Interviewer: The target is the DNA mismatch endonuclease Vsr from Enterobacterales.

Target sequence: MPDMRLFKSKNTKLELRIRKPLFARGFRYRLHNSGLPGRPDMYFPKYNAVIFIHGCFWHGHDNGCPISHTPKNNESYWQNKINKNQERDVKNQYVLASKNIRVLIIWECAIKLKSIDFVDFIDYIDEWLRGGANSTQMSAKEPMPTFEFPK

Starting minibinder: SERERMFMELYERLKRKYGGNEYLMRTLREMLFSLLEEDDDDVERDVEFVEPAMYRLKQAFERLQ

Modelled complex:
Amino acid sequence: MPDMRLFKSKNTKLELRIRKPLFARGFRYRLHNSGLPGRPDMYFPKYNAVIFIHGCFWHGHDNGCPISHTPKNNESYWQNKINKNQERDVKNQYVLASKNIRVLIIWECAIKLKSIDFVDFIDYIDEWLRGGANSTQMSAKEPMPTFEFPK
Amino acid sequence: SERERMFMELYERLKRKYGGNEYLMRTLREMLFSLLEEDDDDVERDVEFVEPAMYRLKQAFERLQ
Repeated sequence: MPDMRLFKSKNTKLELRIRKPLFARGFRYRLHNSGLPGRPDMYFPKYNAVIFIHGCFWHGHDNGCPISHTPKNNESYWQNKINKNQERDVKNQYVLASKNIRVLIIWECAIKLKSIDFVDFIDYIDEWLRGGANSTQMSAKEPMPTFEFPK
Repeated sequence: SERERMFMELYERLKRKYGGNEYLMRTLREMLFSLLEEDDDDVERDVEFVEPAMYRLKQAFERLQ
């Protein structure tokens, strides 16, 4: 097993930008070591929901993402590595779904998007958590998609 | 192990270059952690390929602004 202490980030500015406003609004969550597939960035037991913050390159964010282009140098190496990571993502999300845990993926490009009022961004997450909407993703192309609810 | 040492050296070198960019550093940490877990014996290729990819990723982030 690799030594996770070598690379584990505990309180990055990126994570804190999301976590701190949510905590201030009264949300409580478990971080990273929840025992859930994929070690979600946040697990909210009260709402049976998890949030993943995905780096666009490493998770292979496609279709309109300005960040997630496979490097031309060593393309087959990178396609193989990113494909393996995406397969792990899909497997983890399938297992979470089998446990009736809702998944919100926040893509890195959404967080960097300058045109979005960050209070509105956090309001969207708040409403997703409390409102019981189905799993969804926030990206630069579609930072606050319309909520869908169980039938 | 030698893989861990080589990845730690790469991490520290890239942290000196990019440490102020939390998006890049998060991506780097995720990649290196996953590469260590894969038990891939081609660590020299991993080290060689990660650094140019981080430079190109930095350029891509700058274009989002």

Designer: All structures and outcomes here are computed predictions about the interface, not measurements.

Interviewer: Does the candidate with binder edits E38→Y, A53→V and F61→I retain, exceed or fall short of the binding of its parent, the starting design?

Designer: It is predicted to fall far short, with no reliable placement on the target. In the parent, E38 forms salt bridges with target K81 and R88, A53 meets target W78, and F61 lies against target I67, E108 and K112. Losing the charge pairing may hurt, but no edit is isolated.

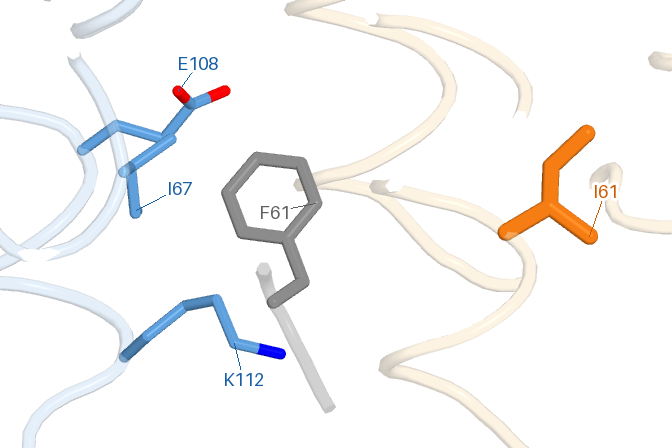
Binder F61→I overlaid on the parent's pose near target I67, E108 and K112, with the old side chain gray, the new orange and target residues blue. Dashes in these pictures mark polar contacts in a single prediction; some don't hold up in repeat predictions, and the text doesn't count them.

Interviewer: With E22→K and L57→M, does it bind more tightly?

Designer: No, predicted binding is far weaker, and the pose is uncertain. Binder E22 sits against target K13, where lysine could be repelled. Methionine may also fit target F57 less well than leucine does.

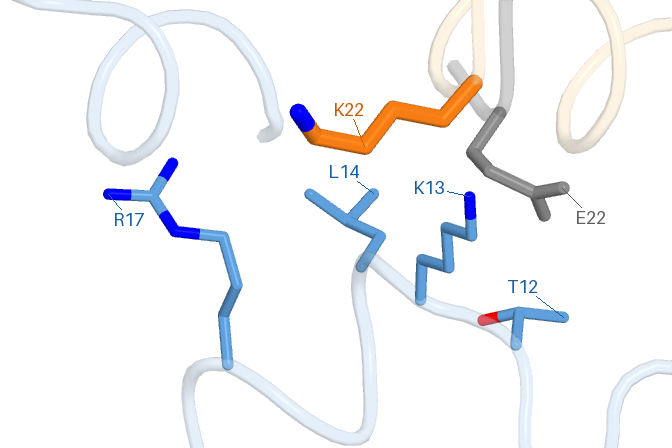
Binder E22→K beside target T12, K13, L14 and R17.

Interviewer: Does L36→E with F61→M outperform the parent?

Designer: No, it is predicted to underperform. Binder L36 covers target P2 and F7, whereas glutamate, a poor match for nonpolar rings, finds no lasting contact. Methionine keeps target K112 but loses I67 and E108.

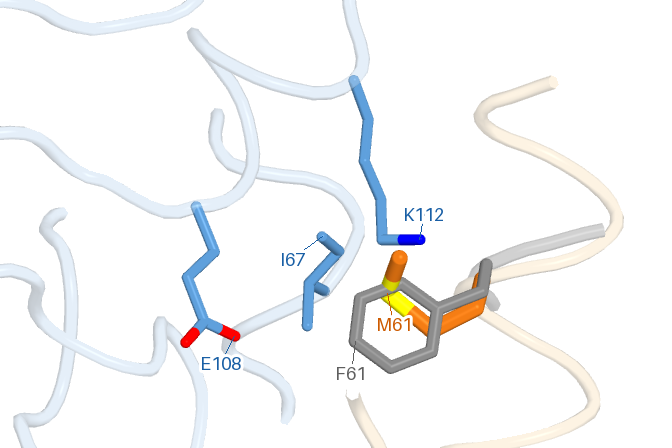
Binder F61→M near target I67, E108 and K112.

Interviewer: Would L35→I, R45→K and F49→V be worth keeping?

Designer: Not especially; modelled binding barely changes, so the parent stays. Binder position 35 trades target K81 for W58, the lysine hydrogen-bonds to target N74, and valine preserves phenylalanine's contacts with target N74, Y77 and W78.

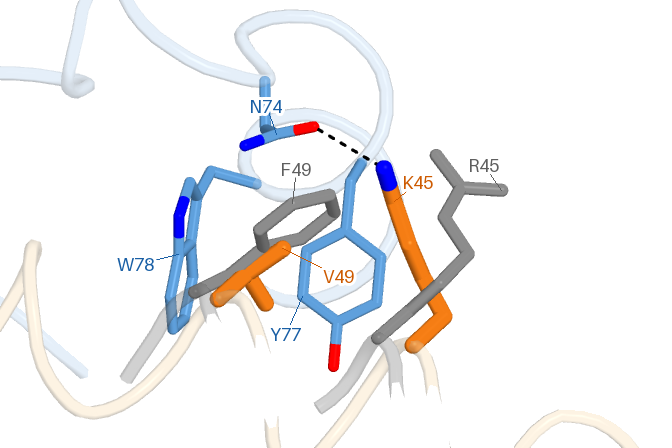
Binder F49→V and R45→K near target N74, Y77 and W78.

Interviewer: Is binding diminished by E22→I, R45→I and F61→Y?

Designer: No, it is predicted to be enhanced, and this candidate becomes the parent. Binder I22 reaches target L14 as well as K13, and binder I45 rests on target Y77, which arginine only grazed. Tyrosine keeps phenylalanine's contacts and adds a hydrogen bond to target E108. Extra nonpolar contact plausibly helps, though the edits share the credit.

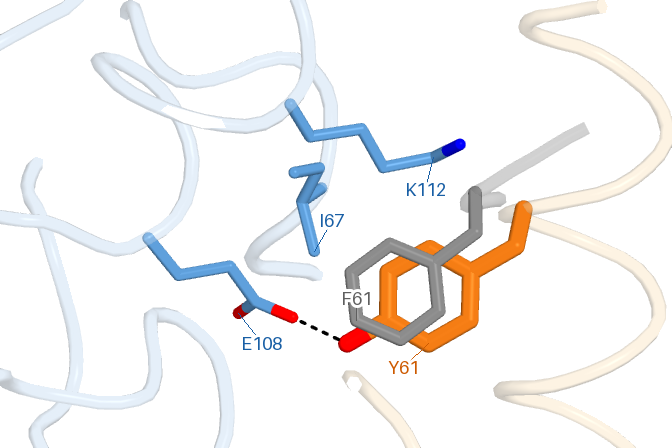
Binder F61→Y near target I67, E108 and K112.

Interviewer: With E4→Q, Y23→E and F33→V, does binding match, exceed or fall short of the new parent's?

Designer: It falls far short in the prediction, without a dependable pose. Binder Y23 touches target L14, E108, I111 and K112 and hydrogen-bonds to R17; glutamate would remove that ring and bring like charge near target E108. Valine also shrinks binder F33, which spans target P2, M4, F7 and R39. Binder E4 is only marginally involved.

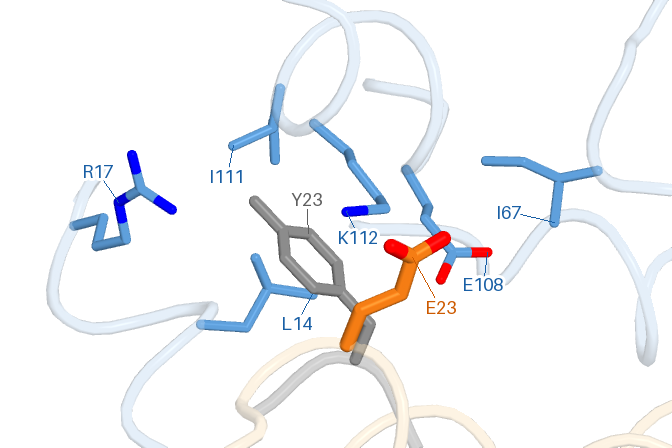
Binder Y23→E overlaid on the parent's pose, among target L14, R17, E108, I111 and K112.

Interviewer: Do R29→L and F33→W make binding tighter?

Designer: No, it is expected to be far weaker, and no convincing complex emerges. Binder R29 and F33 both touch target F7, so a shorter side chain at one and a bulkier ring at the other may disturb the same patch.

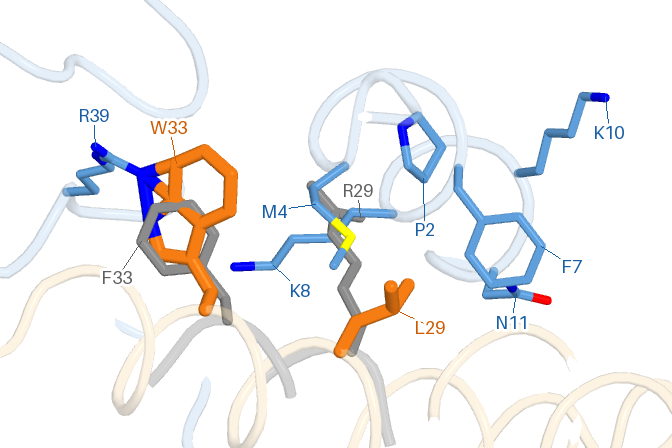
Binder R29→L and F33→W near target P2, M4, F7 and R39.

Interviewer: Does a candidate with Y23→L, R29→L and M31→I outperform the parent?

Designer: No, it is predicted to underperform badly, with its placement unresolved. Leucine cannot make tyrosine's hydrogen bond to target R17, the arginine beside target F7 is gone again, and branched isoleucine may fit target F57, W58 and W78 less readily than flexible methionine.

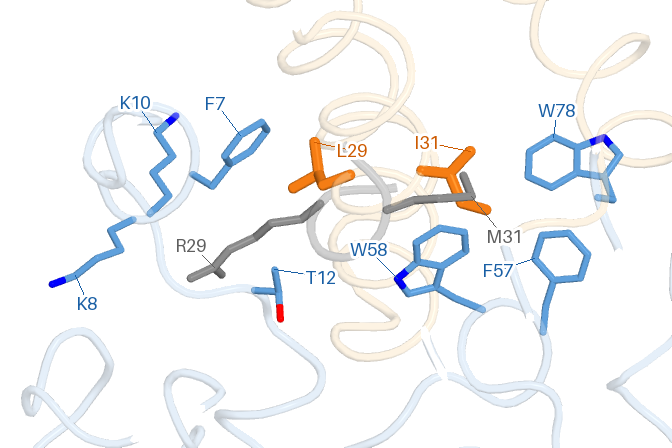
Binder R29→L and M31→I overlaid on the parent's pose, near target F7, T12, F57, W58 and W78.

Interviewer: If M8→R, F33→L and L64→A were adopted, would they be worth keeping?

Designer: Yes, predicted binding improves, and all three carry forward. Binder L33 keeps target P2, M4 and F7 while releasing R39. The arginine only brushes target L6, and the alanine loosens contact with target P66, I67 and L113. Those losses don't explain the gain, but elsewhere binder F7 now meets target F7, and binder Y11 hydrogen-bonds to the backbone of target K8.

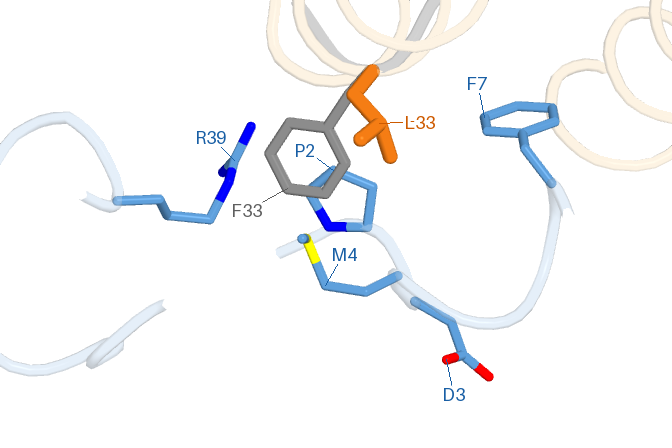
Binder F33→L near target P2, M4, F7 and R39.

Interviewer: Do E2→R and Y61→I diminish binding?

Designer: No, computed binding is enhanced, making this the parent. Binder position 2 has no stable contact either way. Isoleucine keeps only target K112, giving up I67 and the hydrogen bond to E108, so that bond appears dispensable. The benefit may be indirect: binder Y23, M54 and A64 gain contacts with target I111, F57 and P66, respectively.

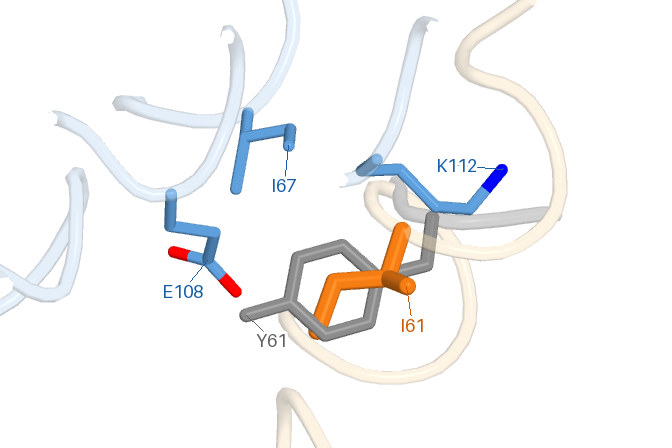
Binder Y61→I near target I67, E108 and K112.

Interviewer: Does the candidate with F7→L, E38→S and A60→V retain that binding, exceed it or fall short?

Designer: It is predicted to fall short. Valine settles against target I67 and H69, but leucine hardly reaches target F7, and serine loses the salt bridges to target K81 and R88. Those losses probably outweigh the added packing.

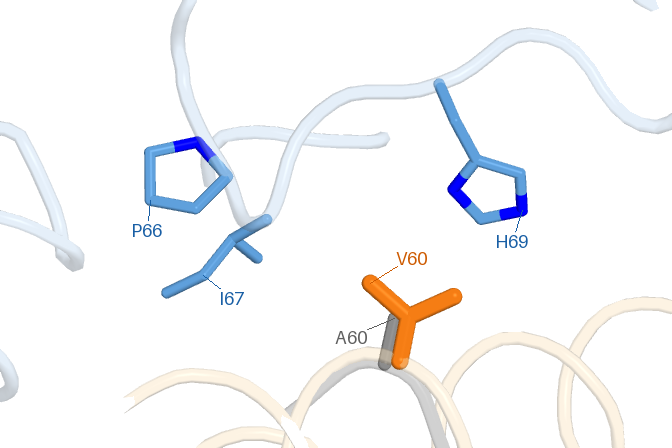
Binder A60→V near target P66, I67 and H69.

Interviewer: Is binding tighter with I22→W, E37→F and R56→N?

Designer: No, it is modelled as weaker. Despite its size, tryptophan keeps only target K13, losing L14 and R17, and binder Y23 loses its hydrogen bond to target R17. Phenylalanine adds target M1 to the P2 contact, apparently too little to compensate. Asparagine gives up only a faint contact with target N73.

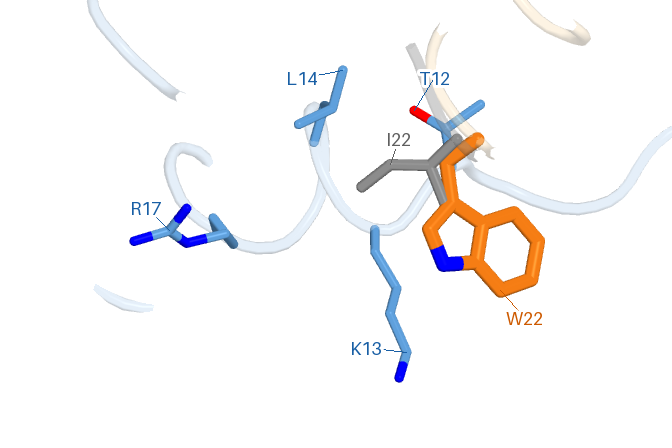
Binder I22→W beside target T12, K13, L14 and R17.

Interviewer: Does R26→N with T27→M outperform the parent?

Designer: No, it underperforms by a wide predicted margin. Binder R26 forms salt bridges with target E15 and D41 and hydrogen-bonds to the backbone of I53. Short, neutral asparagine loses these and bonds to target T12 instead. That seems the likelier cause, since methionine gains packing against target G55, F57 and W58.

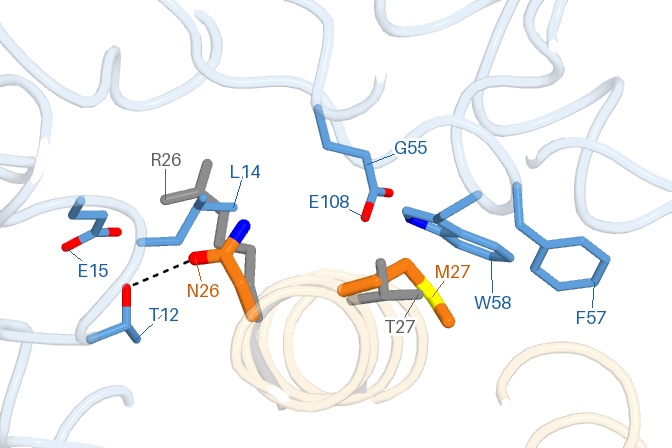
Binder R26→N and T27→M near target T12, E15, G55, F57 and W58.

Interviewer: Would L33→W, F49→A and A64→I be worth adopting?

Designer: No, predicted binding declines. Tryptophan exchanges target P2 for R39, and alanine loses target N74 while offering Y77 and W78 less surface. Isoleucine adds packing against target C109 and K112, but the backbone hydrogen bond to K112 disappears. Any of these could contribute.

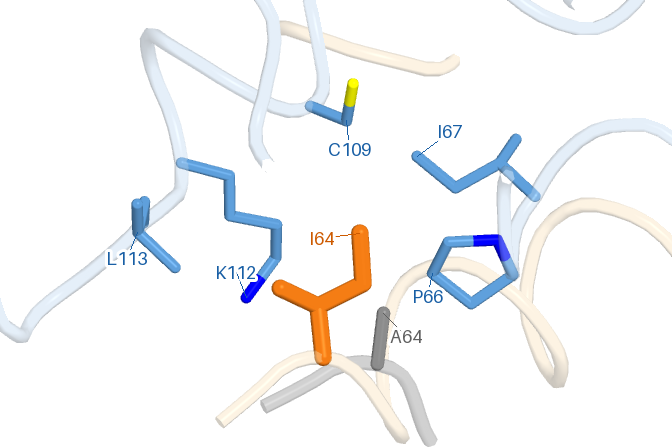
Binder A64→I near target P66, I67, C109 and K112.

Interviewer: Is binding diminished with I22→D, L33→G and I61→E?

Designer: Yes, greatly, according to the prediction. Aspartate hydrogen-bonds to the backbone of target K13 but stops packing against L14 and R17. Glycine leaves target P2, M4 and F7 with little to touch. Glutamate pairs with target K112, yet sits close to the like charge of E108.

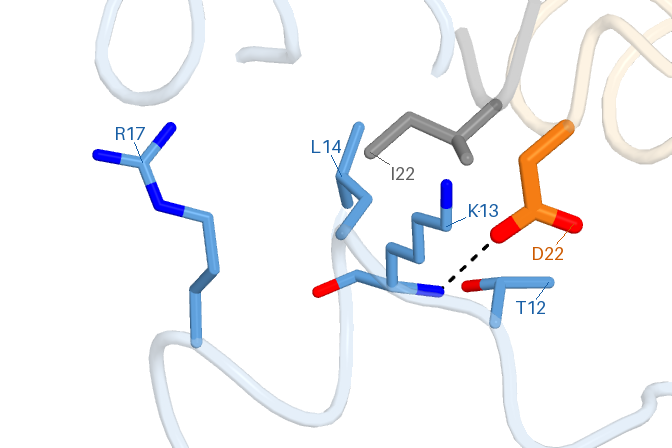
Binder I22→D beside target T12, K13, L14 and R17.

Interviewer: Do I22→E, I61→F and A64→L leave binding level with, above or below the parent's?

Designer: Far below, as modelled, although each restores a starting residue. Glutamate swaps packing against target L14 and R17 for hydrogen bonds to the target backbone. Phenylalanine regains target I67 and E108, while binder position 64 loses its backbone bond to target K112. Polar bonds at position 22 may be a poor substitute for nonpolar fit.

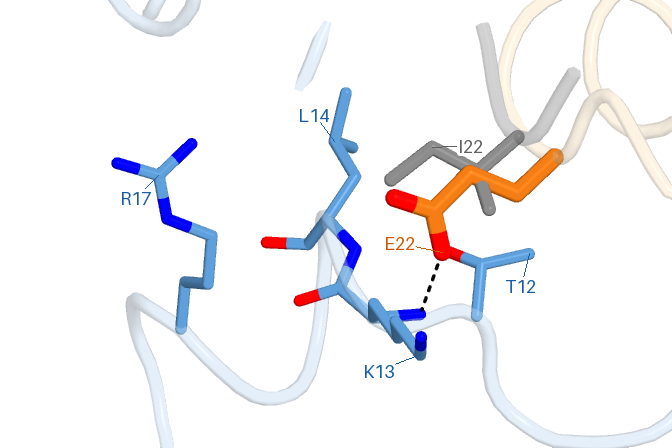
Binder I22→E beside target T12, K13, L14 and R17.

Interviewer: Does the candidate with R8→Q, I22→N and L57→N bind more tightly?

Designer: No, expected binding is far weaker, with no trustworthy pose. Binder R8 is peripheral, but I22 and L57 cover target L14 and F57, respectively, so making both polar is the more plausible cause.

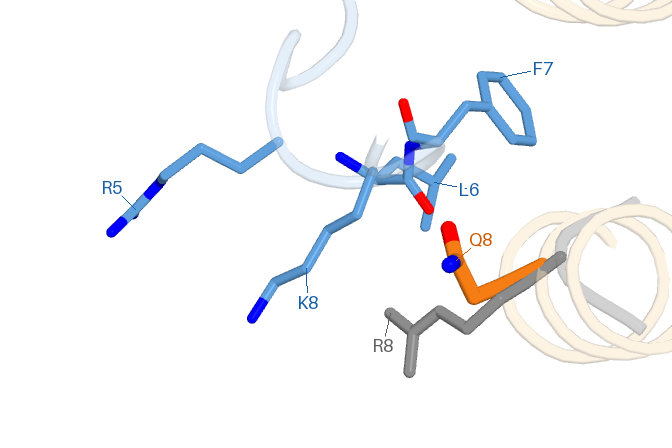
Binder R8→Q overlaid on the parent's pose, near target R5, L6, F7 and K8.

Interviewer: With R29→K, L32→P and I61→L, does the candidate outperform the parent?

Designer: No, it is predicted to do far worse and cannot be placed reliably. Binder R29 hydrogen-bonds to the backbone of target M4 and F7, which lysine may not reproduce. Proline replaces a leucine touching target F7 and probably distorts the binder's second helix. The effect of the new leucine near target K112 cannot be separated.

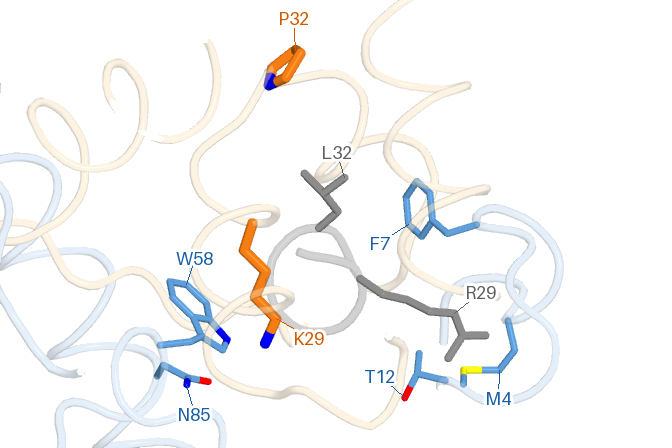
Binder R29→K and L32→P overlaid on the parent's pose, near target M4, F7 and T12.

Interviewer: Which design comes out best?

Designer: The candidate that added E2→R and Y61→I. Relative to the start it carries E2→R, M8→R, E22→I, F33→L, R45→I, F61→I and L64→A, with far better predicted binding and a confidently modelled interface.

Final sequence: SRRERMFRELYERLKRKYGGNIYLMRTLREMLLSLLEEDDDDVEIDVEFVEPAMYRLKQAIERAQ

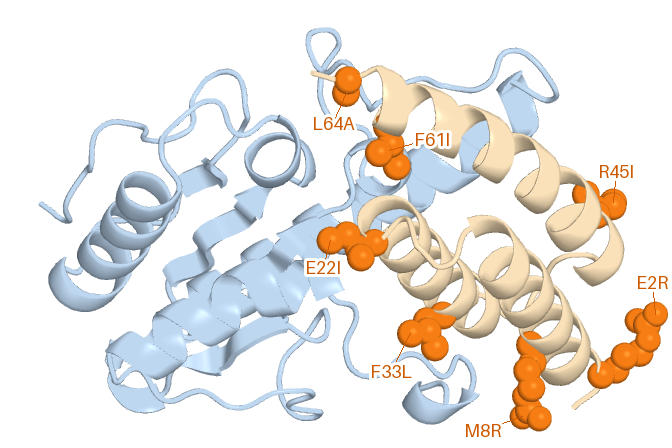
The final complex, with the target pale blue, the binder pale orange and side chains that differ from the start as orange spheres.

Interviewer: What does this target want from a binder?

Designer: The predictions favor matched charges along the binder's second helix: R26 for target E15 and D41, and E38 for target K81 and R88. They favor binder I22 and Y23 over target L14 and R17, and binder R29 with leucines at 32, 33 and 36 around target F7. Nonpolar binder residues M31, I45, F49, M54 and L57 cover the target's aromatic patch of F57, W58, Y77 and W78, while compact binder I61 and A64 suffice near target K112.

Because edits came in groups, individual preferences are inferences. Still, the predictions argue against removing those salt bridges, polar or oversized residues at binder position 22, glycine or tryptophan at 33, and proline within the second helix.